# Fitting a minibinder to a relaxase domain

The target is a relaxase/mobilization nuclease domain-containing protein from Enterobacteriaceae.

Target sequence: LPVMSESGRVWTGDEILEAKEHMIDRANDPQHVMNDKGKENKKITQNIVFSPPVSAKVKPEDLLESVRKTMQKKYPNHRFVLGYHCDKKEHPHVHVVFRIRDNDGKRADIREKDLREIRTGFCEELKLKGYD

Starting binder, 63 residues: MKKIKIRGKEVKVLKEDNFFVIATTDLDEGEEIDIFQDKETKEWYLRLTFPDGEIEEKLITEN

Predicted starting complex, target first:
């Protein structure tokens, strides 16, 4: 299962460990490194799932790029990875694993307003690629 | 926006129509989240899969 980064880099199965290291930037967030004590900070990453309009029949590459651009524009200093998934045979999803602290250590808080902006931006990116 | 709680996990879901759903949550290791639509009823569901193999599904209603 290929994984794509915020910059468009793609990792495949042999490289999945490198994708994980991309998300754990220890130099910028050493106090949130997971440890054996269960001082697990569940706030290191957040999962965001996009379920696109089925009627638009969005090509997988266009769907991924639309999500990537949307998230990059709103969070230009955050790391994230995304992957395409199509369970239930006809309903594609994009899963985003989003690093909560940006490259300067500042935390994002994804609230309802932010989800609405993400939805709007995603729709705009799809329109730019020719989808309704 | 709805907050759906499943086995102590809180999922924030934005659903304003029957064609587009977005959700966010904190997942622990071994957990998976999916969003799907039932083709007959057109209802949207949130599915969480847990490491013990248990699957929980909840109907997503409009905000």

The site on the target includes a strand from T45 to S51, a loop at P52 and P53, a helix from E112 to K127, and another strand bearing H91, H93 and H95. All structures and binding effects here come from computation, not measurement.

Each variant is built on the current lead, initially the starting binder. Mutated residues are always the binder's, and the partners they touch are the target's.

## V21D and I22V

On the binder's third strand, V21 pairs its backbone with S51, and I22 rests against F50. Is this variant worth pursuing? No, it is predicted to bind worse. No reliable pose emerges, perhaps because a charge at position 21 is costly to bury.

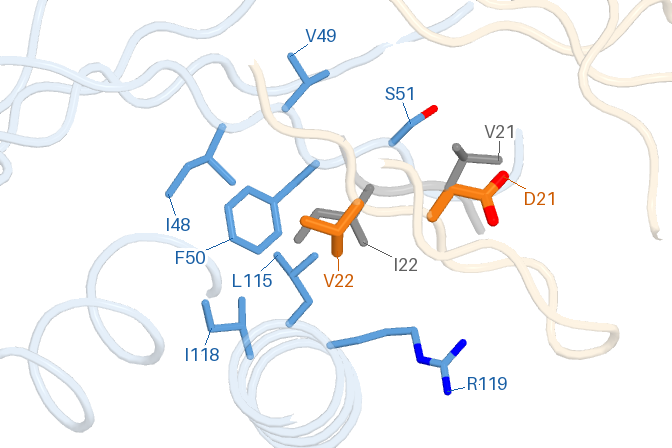
V21D and I22V near target F50 and S51, with old side chains gray, new ones orange and target residues blue. The close-ups each come from a single predicted structure, whose polar contacts are dashed; the text goes by what most predictions agree on, which may be fewer bonds.

## I22V and D26K

I22 touches F50, while loop residue D26 grazes K43, T45 and Q46. Does this pair help or harm predicted binding? It harms it, leaving the binder's placement uncertain. The lysine may repel target K43, though the valine could contribute.

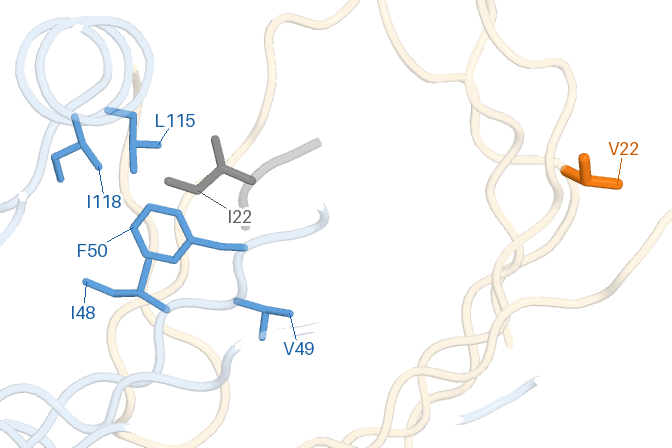
I22V near target I48 and F50, with the variant laid onto the earlier pose.

## F19I and F20E

F19 lies against P53, and F20 against P52, R119 and F122. What should we expect of binding? It is likely impaired, and the model finds no convincing arrangement. Glutamate may be too costly to strip of water beside proline and phenylalanine rings.

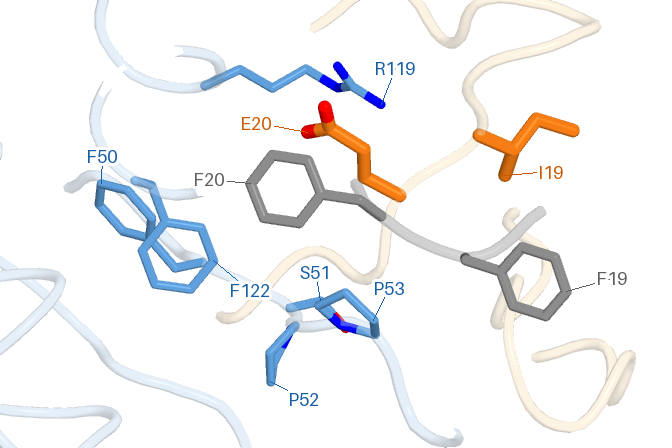
F19I and F20E laid onto the earlier pose, near target P52, P53, R119 and F122.

## K12E and F20V

K12, on the second strand, hydrogen-bonds to the backbone of I110, and F20 meets P52, R119 and F122. Does predicted affinity stay intact? Yes, roughly, and the current lead stays. E12 only brushes I110 and L115, V20 pairs its backbone with S51, and binder F19 reaches R119. New contacts may offset the lost ones.

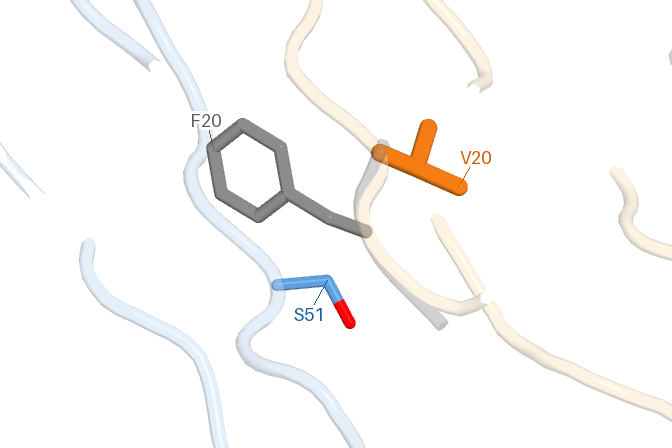
F20V beside target S51, with the old binder laid onto the new pose.

## I22H and R47Y

I22 sits on F50, while fifth-strand R47 forms a salt bridge with D87 and lies near K88. Where does this variant stand in predicted binding? Behind the current lead, with no dependable pose. Polar histidine may suit F50 poorly, and tyrosine cannot keep the salt bridge.

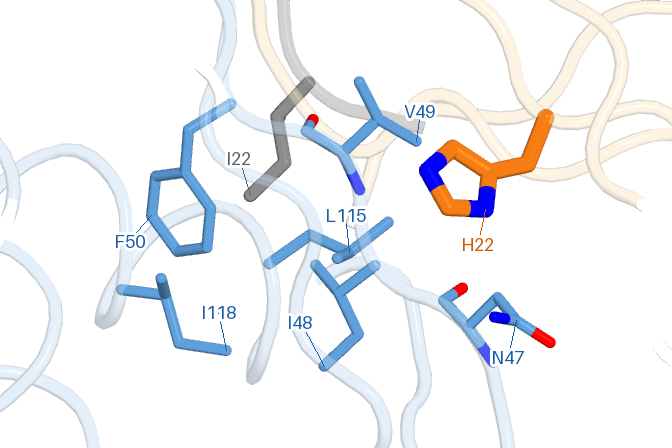
I22H laid onto the earlier pose, near target F50, L115 and I118.

## M1K, V21N and I33V

M1 contacts E112 and L115, V21 pairs with S51, and fourth-strand I33 skims V49 and H95. Is this a stronger or a weaker candidate? Weaker, the prediction suggests, and its contacts are unresolved. A polar residue at position 21 is again a suspect, though one of three.

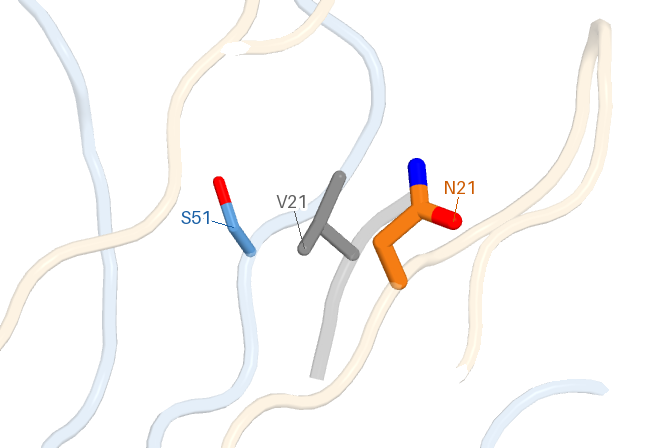
V21N beside target S51.

## M1K and V21K

Lysines replace M1, which touches E112 and L115, and V21, the partner of S51. Is this one worth taking further? No, its computed binding is worse, with no settled pose. Aspartate, asparagine and lysine together suggest that position 21 prefers a nonpolar side chain, although none is tested alone.

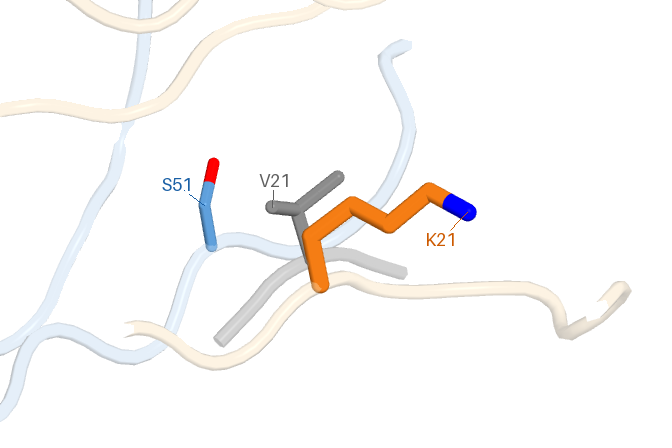
V21K beside target S51.

## F19Y, F20H and I35V

F19 and F20 cover the target's prolines, while fourth-strand I35 touches V49 and S51 and bonds through its backbone to H93. Do these mutations help or harm? Neither, really, in the prediction, so they are not kept.

Y19 still meets P53, H20 touches P53, R119, F122 and C123, and the V35 backbone bonds to S51. Largely preserved packing may explain the tie.

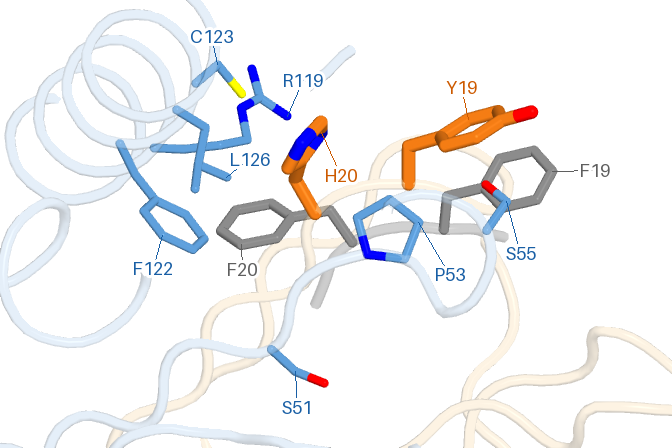
F19Y and F20H near target P53, R119, F122 and C123.

## A23K, D28N and I35E

A23 pairs its backbone with V49, loop residue D28 has no lasting partner, and I35 covers V49 and S51. How should binding compare with the current lead? It is likely impaired, and no trustworthy pose is found. Two new charges around hydrophobic V49 are a plausible cause.

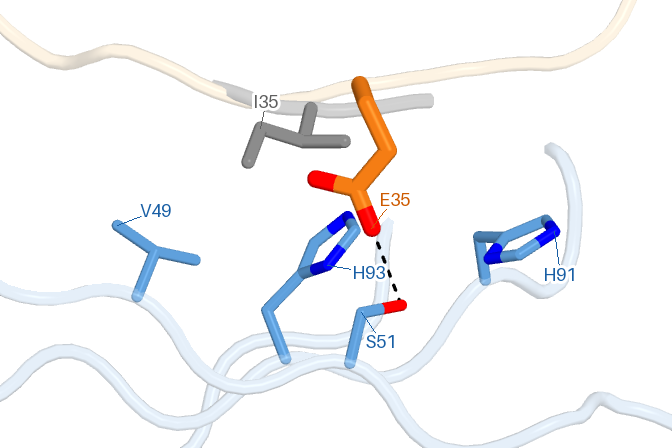
I35E near target V49, S51, H91 and H93.

## F20L and D28R

F20 leans on P52, R119 and F122, whereas D28 holds nothing steadily. Is affinity preserved? Yes, it is predicted to be about the same, and the current lead stands. L20 keeps those partners and adds C123, while R28 stays unengaged. Position 20 apparently needs no aromatic ring.

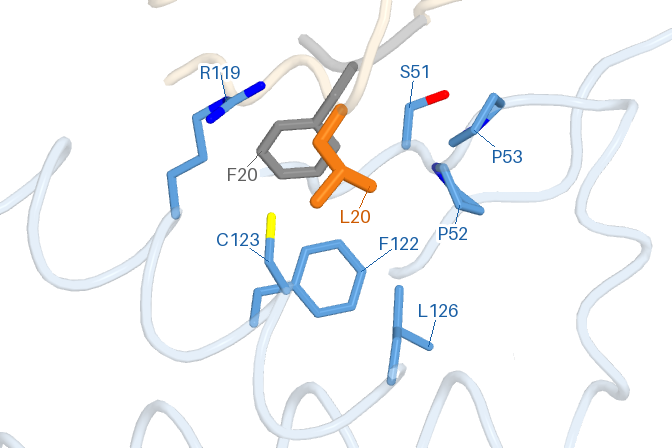
F20L among target P52, R119, F122 and C123.

## F19W and F20M

F19 rests on P53, and F20 spans the target's loop and helix. Where do these replacements leave predicted binding? Level with the current lead, which is retained. W19 adds D132, and M20 touches R119, F122 and C123. This patch seems to accept several uncharged shapes.

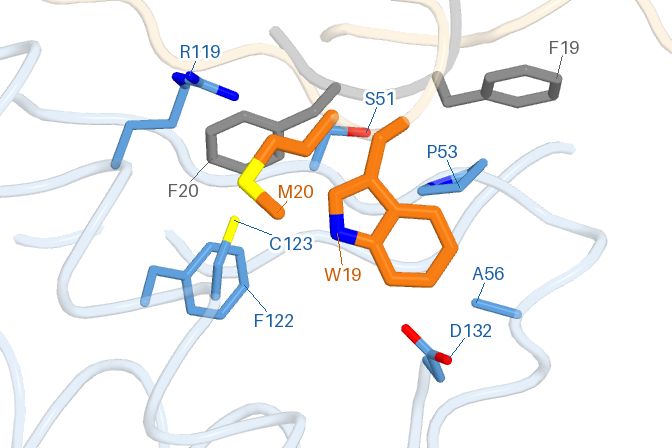
F19W and F20M near target P53, R119, F122, C123 and D132.

## F20V and F36W

F20 contacts P52, R119 and F122, while fourth-strand F36 just grazes H91. Would this variant bind more strongly or more weakly? More strongly, by prediction, and it becomes the current lead.

V20 pairs its backbone with S51, and binder E16 and F19 gain contacts with R119. Valine favors strands, which may help, but F20V only tied when combined with K12E. W36 has no steady partner, so the contacts do not explain the difference.

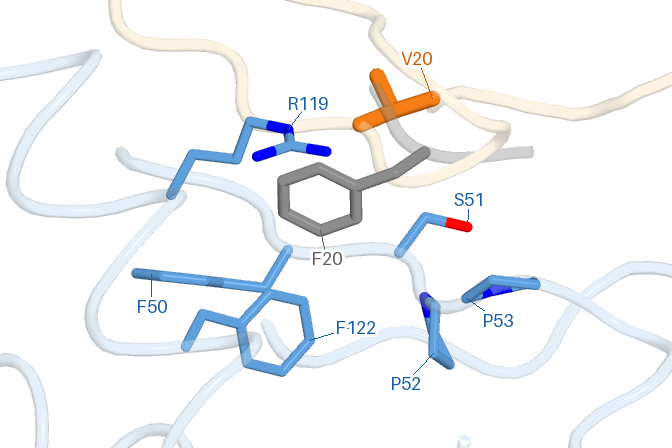
F20V near target S51, P52, R119 and F122.

## K12E, N18D and T25I

In the current lead, K12 bonds to the I110 backbone, loop residue N18 touches P53, and T25 meets K43 and Q46. Is this variant worth pursuing? No, it is predicted to bind far worse and cannot be placed reliably. K12E was tolerated earlier, so suspicion leans toward a charge beside P53 or a greasy side chain among polar partners.

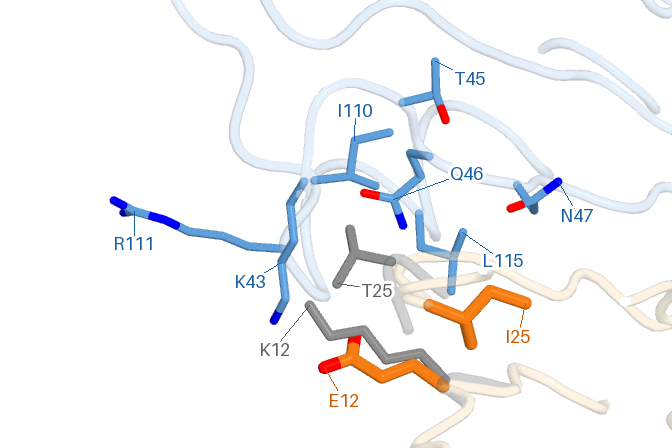
K12E and T25I laid onto the earlier pose, near target K43, Q46 and I110.

## V21A and T24M

V21 now nestles against F50, L115 and R119, and T24 pairs its backbone with N47. Do these mutations help or harm? They help predicted binding, and both are carried forward.

The pose shifts: A21 pairs with S51, M24 lies against Q46, I48, I110 and L115, and binder F19 reaches K127 and D132. Methionine may fill a hydrophobic patch while alanine lets the strands settle together, but their effects cannot be separated.

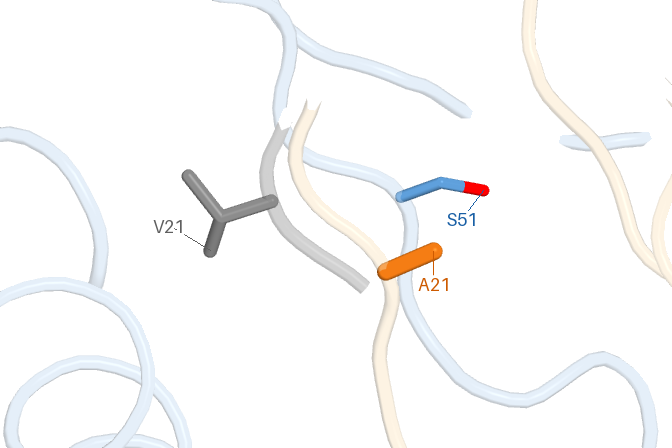
V21A beside target S51, with the old binder laid onto the new pose.

## L14I, I22V and I35L

Second-strand L14 touches L115 and R116, I22 meets F50, L115, I118 and R119, and I35 sits on V49. What binding outcome should we expect? It is likely improved, and this becomes the current lead.

I14 adds R119, V22 keeps F50 and R119, and L35 covers V49 and S51. I22V appeared in two losing variants, so either its companions were responsible or the shifted pose suits it better.

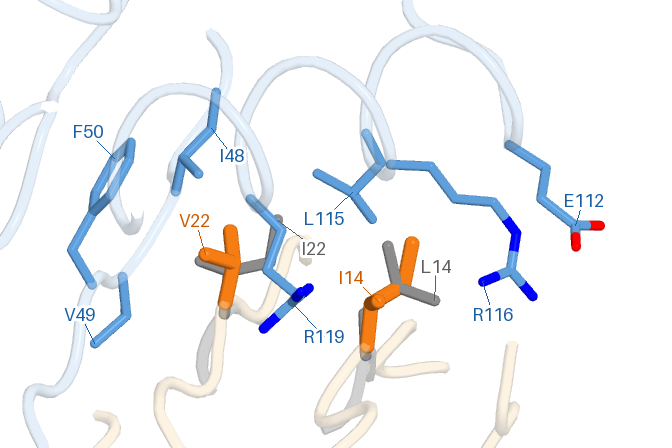
L14I and I22V near target F50, L115, R116 and R119.

## K2I and E16K

First-strand K2 has no regular partner, while E16 forms a salt bridge with R116 and a backbone hydrogen bond to R119. Does affinity stay as it is? No, predicted affinity rises, and both mutations are kept.

K16 lies along R119 and C123, the backbone of binder K15 bonds to R119, and binder F19 gains L126. Packing by lysine's long carbon chain may outweigh the lost salt bridge, although I2, still without a steady contact, could act through the fold.

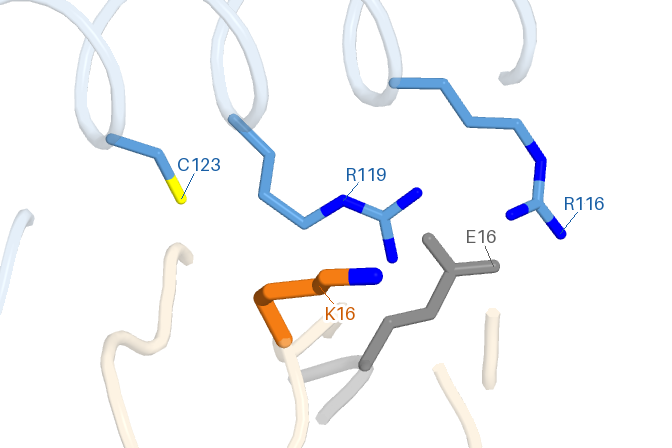
E16K near target R116, R119 and C123.

## What this target wants

That variant is the best overall, with predicted binding far better than the start. It carries K2I, L14I, E16K, F20V, V21A, I22V, T24M, I35L and F36W.

Final sequence: MIKIKIRGKEVKVIKKDNFVAVAMTDLDEGEEIDLWQDKETKEWYLRLTFPDGEIEEKLITEN

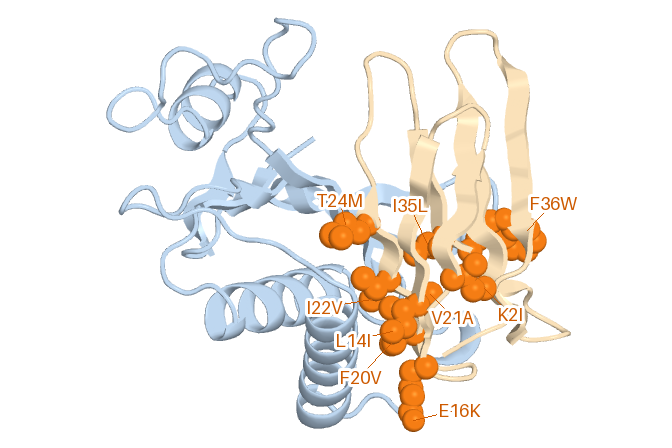
The final complex, with the target pale blue, the binder pale orange and side chains that differ from the start as orange spheres.

The predictions favor an interface built on strand pairing, with binder A21, A23 and T25 bonded to the backbones of target S51, V49 and N47. Along that binder strand they favor compact nonpolar side chains at 20 to 23, a longer hydrophobic one at 24 reaching I48, I110 and L115, and an aromatic ring at 19 against P53. On either side, they favor aliphatic residues at binder 14 and 35, facing the helix and V49 respectively, and lysine at 16 along R119.

They disfavor variants with polar or charged residues at binder 21 and 22, or charges at 20, 23 and 35, and especially the combination of K12E, N18D and T25I. Because every variant combines mutations, each preference at a single position remains an inference.